Mutating a minibinder against a Sulfobacillus Fur family regulator

The target is a Fur family transcriptional regulator from Sulfobacillus.

Target sequence: MNQRGVSAESLLREKGLRVTAQRRMVLQYLLDHEGSHFTADQVRDALLPLLPELAKGTMYKTLQDLTAVNIVELLPTPQGYALYGLRLKPHQHFYCVACHGWFDVQPNNVEALTFDAPGFVIETVDVTLRGLCPACAKQNTLSTAARAEHKAF

Starting binder sequence: MEYLDELDEEEARRAYREMGRLMARPGGRAQARHMHRAWLEGPDPEEFFNDLEDEAWFYGVLYYFLRLEGDEEEAREIARRYREVRRRIRER

In silico complex, binder last:
């Protein structure tokens, strides 16, 4: 559920995008599921009851428009497909190697991550952590603690 | 790509920059590859796209992706489709 009171329409206008039914509905879906990540097909399938004419190819364009203005982020997976989710506030990602879940994580100090890149204009920094999520870590505390210490899998 | 020269210089430059941003991001190449697979396995263009502008954009992305992958024959076919869609847009 959208807990911030931000409407899809106002966010699109703030970022300079024309408000279309496709953009508004796609963005509203992501707002209602903040913290989750989806494939283009998953978002389209969820919206078909409300937008039965939403074509597959158009879905990619809609997500790309939102990604280009940094409302949406594109997240690669080890399986070779991409996921989409909101990018409304600074966050990074955690991939659980046991359950294959993706989780948003907040850096403790965003300013500590700096780069020696003279002359470069850095527009984004993307970090992905890998390991065990809290649930998987609890299930394997004794047997996996030794293995997790050397990052083998 | 003689027929893609029908784009004005600013449109072509913008399309190239947007595709480049997509391809340079982590996951951008995976997105383009998934778009390509979805296109190959999908229905006819009239059902796959809601309008001609979306179709043109999609073919632009696929064209550059296929060129980067070295699939020149497929890239040439996508360029042909791109030019046809652009012609239809102009004639509306």
């Amino acid at each position: 559920m959208n807990q911030r009171g931000v409407s899809a329409e106002s966010l699109l206008r703030e970022k300079g995008l024309r408000v279309t039914a496709q953009r508004r509905m796609v963005l509203q879906y992501l707002l209602d599921h903040e913290g989750s990540h989806f494939t283009a097909d998953q978002v389209r399938d969820a919206l078909l009851p409300l937008l039965p004419e939403l074509a597959k190819g158009t879905m990619y364009k809609t997500l790309q428009d939102l990604t280009a203005v940094n409302i949406v982020e594109l997240l690669p997976t080890p399986q070779g497909y991409a996921l989409y989710g909101l990018r409304l506030k600074p966050h990074q990602h955690f991939y659980c190697v046991a359950c294959h879940g993706w989780f948003d994580v907040q850096p403790n100090n965003v300013e500590a991550l700096t780069f020696d890149a003279p002359g470069f204009v850095i527009e984004t920094v993307d970090v992905t952590l890998r390991g065990l999520c809290p649930a998987c870590a609890k299930q394997n505390t004794l047997s996996t603690a030794a293995r997790a210490e050397h990052k083998a899998f | 790509m003689e027929y893609l020269d029908e784009l004005d210089e600013e449109e072509a430059r913008r399309a190239y920059r947007e595709m480049g941003r997509l391809m340079a991001r982590p996951g951008g190449r995976a997105q383009a590859r998934h778009m390509h697979r979805a296109w190959l396995e999908g229905p006819d263009p009239e059902e796959f796209f809601n309008d001609l502008e979306d179709e043109a954009w999609f073919y632009g992305v696929l064209y550059y992706f296929l060129r980067l992958e070295g699939d020149e024959e497929e890239a040439r076919e996508i360029a042909r489709r791109y030019r046809e869609v652009r012609r239809r847009i102009r004639e509306r």

All structures and binding outcomes described here come from computational prediction, not from measurement.

Round 1. The mutation is F49->Y, in a binder loop where the phenylalanine rests against target G57. The change is predicted to be harmless but brings no gain, and the starting design remains the incumbent. Tyrosine makes the same contact with G57, although binder N50 loses its packing on target A55. The shared ring probably does the work, with the hydroxyl adding little.

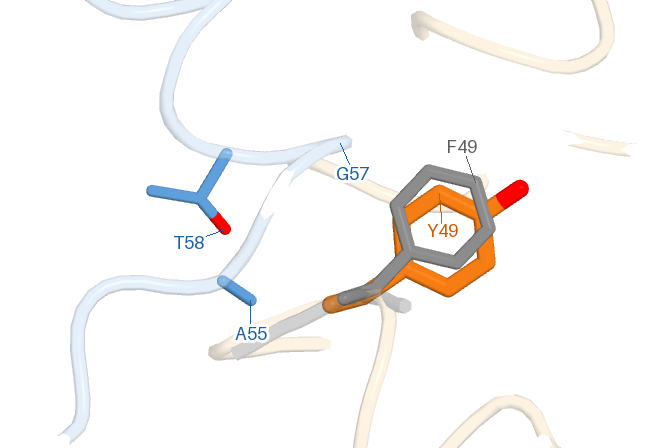
Binder F49->Y near target A55, G57 and T58, with the old side chain in gray, the new one in orange and target residues in blue. Throughout, dashed lines are the polar contacts of just the one model drawn; only those that persist from model to model count as bonds in the text.

Round 2. F48->T alters the adjacent loop residue, which packs against target K56 and G57 and forms a backbone-to-backbone hydrogen bond with G57. This is predicted to destabilize the complex severely. The variant cannot be placed on the target with confidence. Glycine leaves a helix surface exposed for a broad ring to lie on, and threonine is probably too small to cover it.

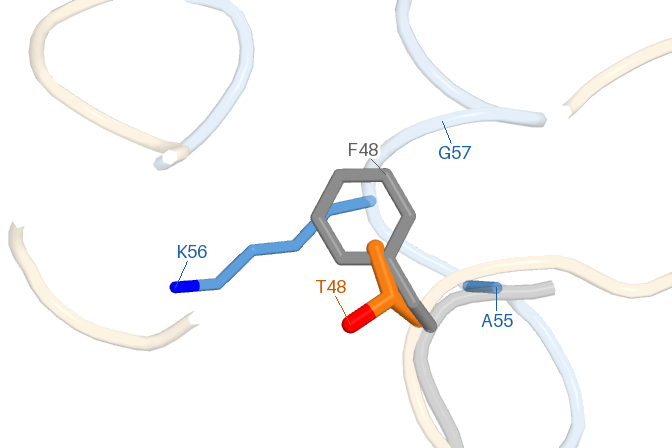
Binder F48->T beside target A55, K56 and G57.

Round 3. In E18->R + H34->Y, binder E18 has no consistent target contact, while H34, in helix 3, packs against and hydrogen-bonds to target Y60. The pair is inferior by the score. No reliable binding mode emerges. Tyrosine may be too bulky beside Y60, but the charge reversal at position 18 could also be responsible.

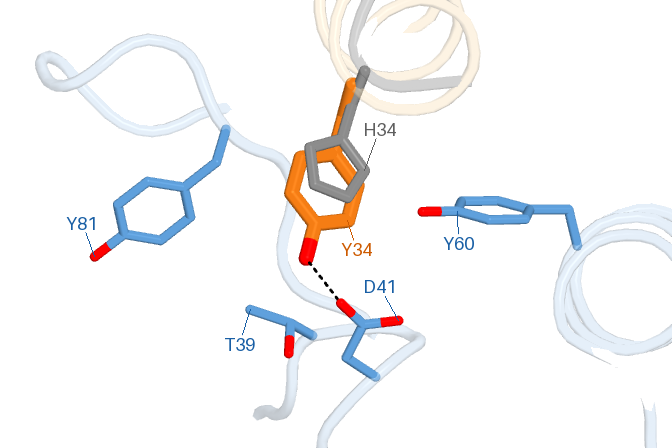
Binder H34->Y with target T39, D41, Y60 and Y81.

Round 4. N50->S + F58->Y changes two interface residues. Binder N50, in the loop, hydrogen-bonds to the backbone of target E53 and A55, packs on A55 and T58, and bonds to T58 through both side chain and backbone. Binder F58, in helix 4, lies against target G57 and Y60. Together the mutations are predicted to diminish binding. The new tyrosine preserves the ring's contacts, whereas serine keeps only a hydrogen bond to T58. The lost asparagine network is the likelier cause, though neither change is tested alone.

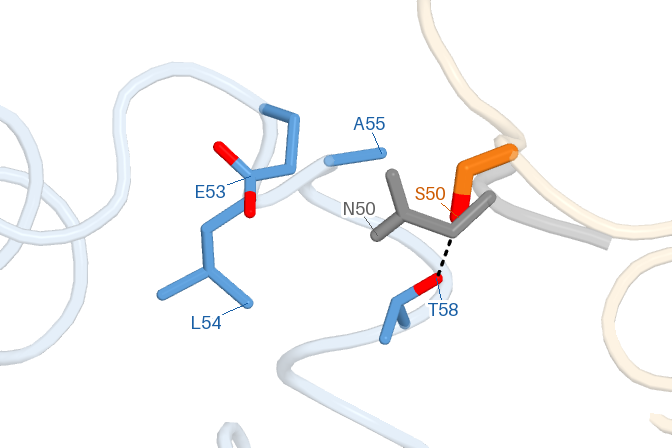
Binder N50->S among target E53, L54, A55 and T58.

Round 5. Next comes L22->Y + F58->I. Binder L22, in helix 2, only grazes target Q64, and F58 covers target G57 and Y60. The result is far inferior by the score, and the position of the binder becomes uncertain. Branched isoleucine may be a poor substitute for a flat ring over G57, or the larger residue at 22 may crowd its surroundings.

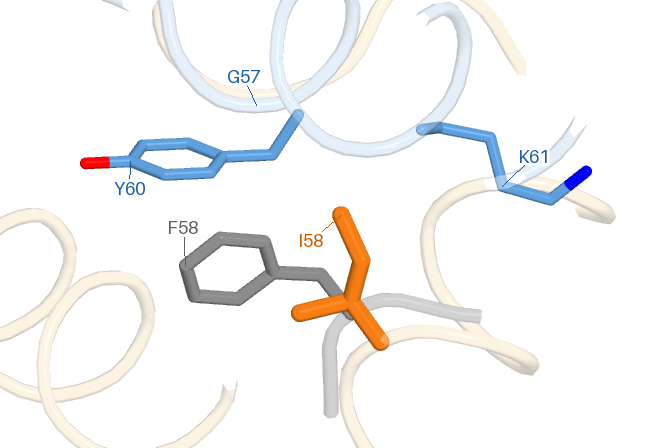
Binder F58->I next to target G57, Y60 and K61.

Round 6. P26->I + F48->S replaces a helix 3 proline that brushes target L74, P76 and D126, along with the ring that sits on target K56 and G57. The combination is predicted to be very harmful. There is no trustworthy pose to inspect. Given round 2, losing F48 could account for this by itself, so little can be concluded about P26.

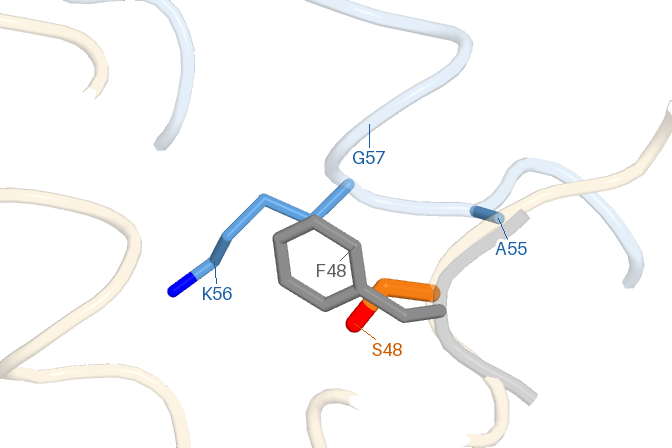
Binder F48->S beside target A55, K56 and G57.

Round 7. F48->N puts an amide in place of the ring against target K56 and G57. It is predicted to diminish binding sharply, again leaving no well-defined complex. Like threonine and serine, asparagine is small and polar, which suggests that this site depends on a broad nonpolar surface.

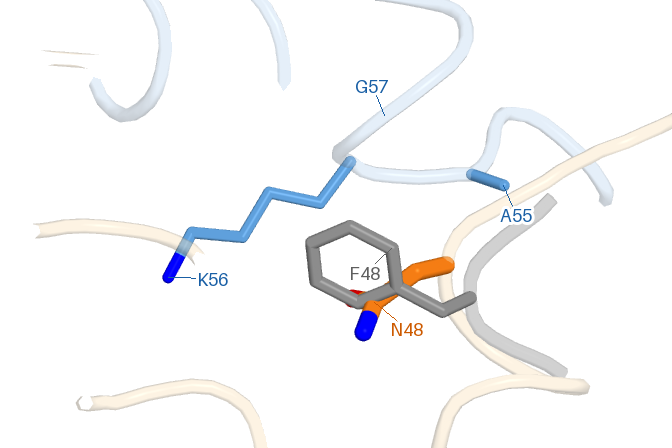
Binder F48->N beside target A55, K56 and G57.

Round 8. In A30->Q + N50->L, binder A30 in helix 3 makes only glancing contact with target G80, while N50 ties together target E53, A55 and T58. The pair is predicted to destabilize the complex. Q30 gains packing on target P76 and G80 and a hydrogen bond to the T77 backbone. L50 still packs on T58 and keeps its own backbone bond to it, but loses E53 and A55. Leucine is about the size of asparagine but has no amide, and the missing bonds plausibly outweigh anything gained at 30.

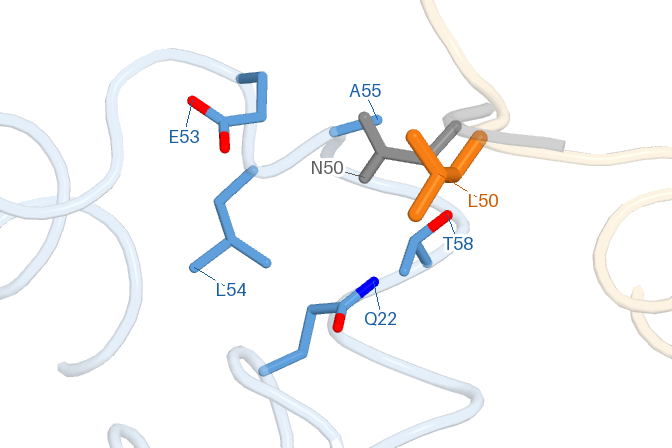
Binder N50->L among target Q22, E53, L54, A55 and T58.

Round 9. N50->Y, on its own, replaces the asparagine bonded to target E53, A55 and T58. This variant is far inferior by the score and has no dependable docked arrangement. Tyrosine probably neither fits the space nor reproduces the amide's bonds, consistent with the contacts that serine and leucine give up.

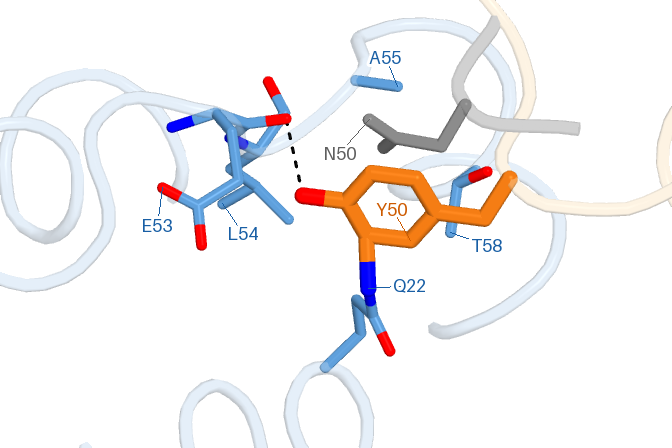
Binder N50->Y among target Q22, E53, L54, A55 and T58.

Round 10. Q31->E + F48->E introduces two acids. Binder Q31, in helix 3, packs on L74 and hydrogen-bonds to Y84, both on target strands, and F48 rests on target K56 and G57. The changes are predicted to be harmful. E31 keeps the Y84 bond and packs on target Y60, A82 and Y84 instead of L74. E48 retains the backbone bond to G57 but none of the packing. Loss of the ring is again a likely cause, although the contacts do not explain why this variant holds a pose when the other F48 replacements do not.

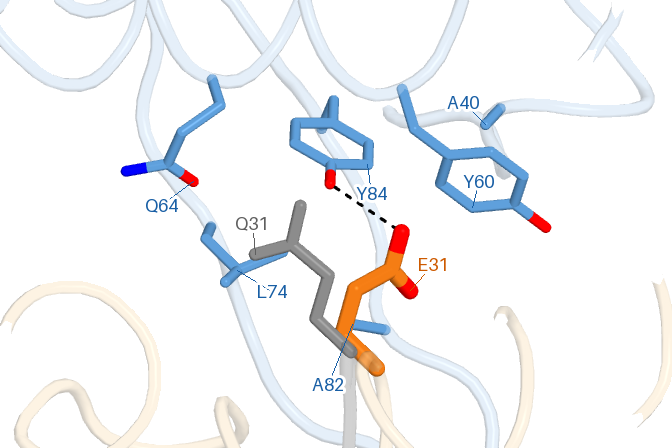
Binder Q31->E with target Y60, Q64, L74, A82 and Y84.

Round 11. R25->S + Q31->M pairs a binder loop arginine that has no regular target partner with the glutamine touching target L74 and Y84. The pair is predicted to boost binding and becomes the incumbent. S25 remains out of contact, and M31 packs on L74 without the Y84 bond. Binder A30 now packs on target P76 and A82, while binder H34 loses its hydrogen bond to target Y60. A flexible nonpolar chain may suit this hydrophobic strand surface and let helix 3 settle against it, but S25 could share the credit.

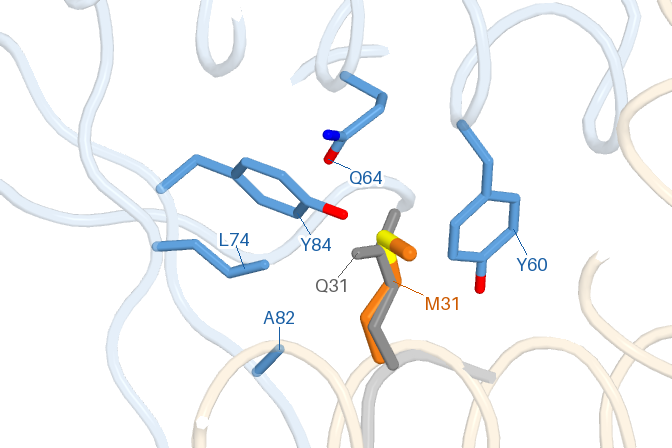
Binder Q31->M with target Y60, Q64, L74, A82 and Y84.

Round 12. F65->Y changes a helix 4 residue of the binder that has no persistent contact with the target. It is predicted to be helpful and joins S25 and M31 in the incumbent. Y65 makes no lasting target contact either, so the interface offers no explanation. An effect on the binder's own fold is possible.

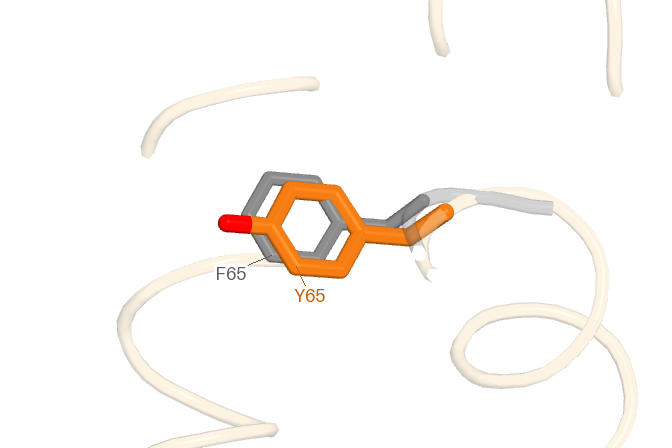
Binder F65->Y, with no target residue close enough to be drawn.

Round 13. In R21->S + F58->K, binder R21 in helix 2 forms a salt bridge with target E123, and F58 packs on target G57. The mutations are predicted to destabilize the complex greatly, and the binder finds no convincing placement. Removing the salt bridge could be costly, as could putting a positive charge near target K56 and K61 in place of a ring. The two effects cannot be separated.

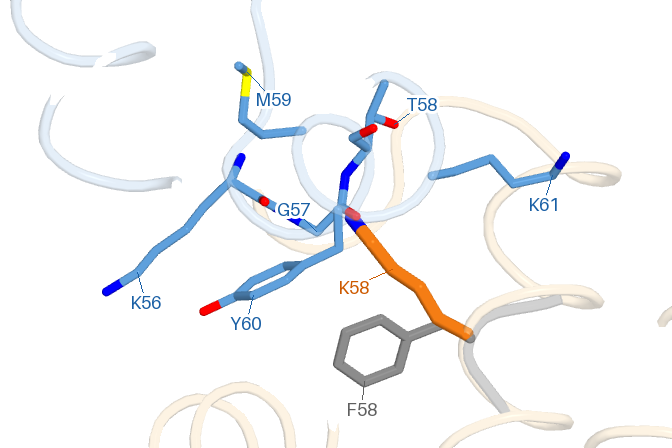
Binder F58->K, laid onto the earlier design's pose, near target K56, G57, Y60 and K61.

Round 14. M31->I + F49->Y alters the binder residues resting on target L74 and G57, respectively. The outcome is far inferior by the score, with no credible pose. Since Y49 is neutral in round 1, albeit in the starting background, suspicion falls on isoleucine. Its branch close to the backbone may prevent the fit that methionine achieves, so hydrophobicity alone is probably not enough.

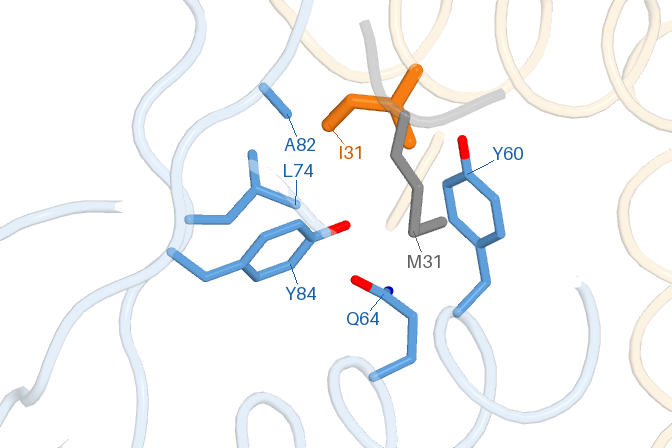
Binder M31->I with target Y60, Q64, L74, A82 and Y84.

Round 15. D54->A shortens a helix 4 residue of the binder that hydrogen-bonds to target T58 and packs on T58 and K61. This single change is predicted to be very harmful. The complex is no longer modelled with confidence. Alanine cannot accept the threonine's hydrogen bond, and it also removes a negative charge near K61, both of which probably help position the helix.

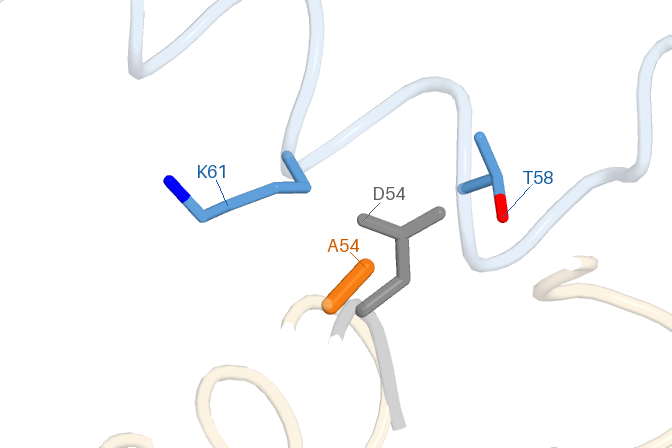
Binder D54->A, laid onto the earlier design's pose, beside target T58 and K61.

Round 16. The mutations are H34->Q + R86->A. In the incumbent, binder H34 packs on target Y81, while R86, in helix 5, has no stable target contact. The pair is predicted to stabilize the complex and is carried forward. Q34 packs on both target Y60 and Y81, and A86 remains without a partner. Glutamine's slender, flexible chain may fit between the tyrosines better than a ring does, though a contribution from A86 cannot be excluded.

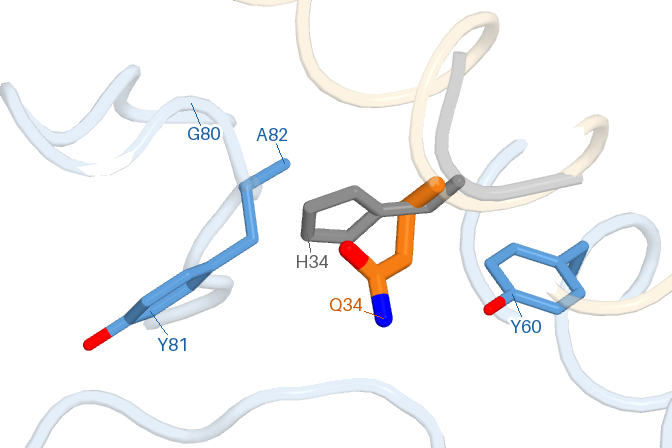
Binder H34->Q with target Y60, G80, Y81 and A82.

The best design is the one from round 16, carrying R25->S + Q31->M + H34->Q + F65->Y + R86->A. It is far superior to the start by the score, and its interface is predicted with confidence.

Final binder sequence: MEYLDELDEEEARRAYREMGRLMASPGGRAMARQMHRAWLEGPDPEEFFNDLEDEAWFYGVLYYYLRLEGDEEEAREIARRYREVARRIRER

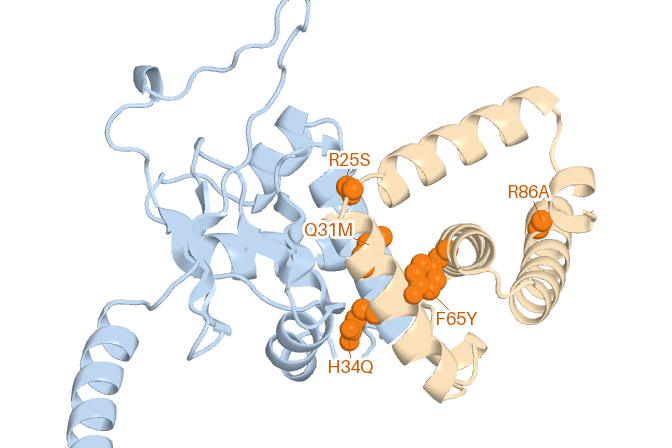
The whole final complex, with the target in pale blue, the binder in pale orange and side chains that differ from the start as orange spheres.

The predictions favor a binder that covers two neighboring target surfaces. On the helix running through target K56 to Q64, they favor aromatic rings over G57: phenylalanine at binder 48, phenylalanine or tyrosine at 49, and probably a ring at 58. Target T58 calls for short polar partners, namely binder D54 and N50, the latter also bonding to target Q22 and the backbone of E53 and A55. Binder W57 and M35 pack on target Y60, but neither is varied.

On the target strands, the favored arrangement has methionine at binder 31 against L74 and glutamine at 34 against Y81 and nearby Y60, though each arrives with a second mutation. Binder P26 and A30 pack on target P76, and binder R33 bonds to the target G80 backbone. Tyrosine at binder 65 is also favored, for reasons the contacts do not reveal.

The clearest things to avoid are small polar residues at binder 48, a bulky ring at 50 and trimming D54 to alanine. Paired mutations also argue, less firmly, against serine or leucine at 50, isoleucine at 31, tyrosine at 34, glutamate at 48, and isoleucine or lysine at 58.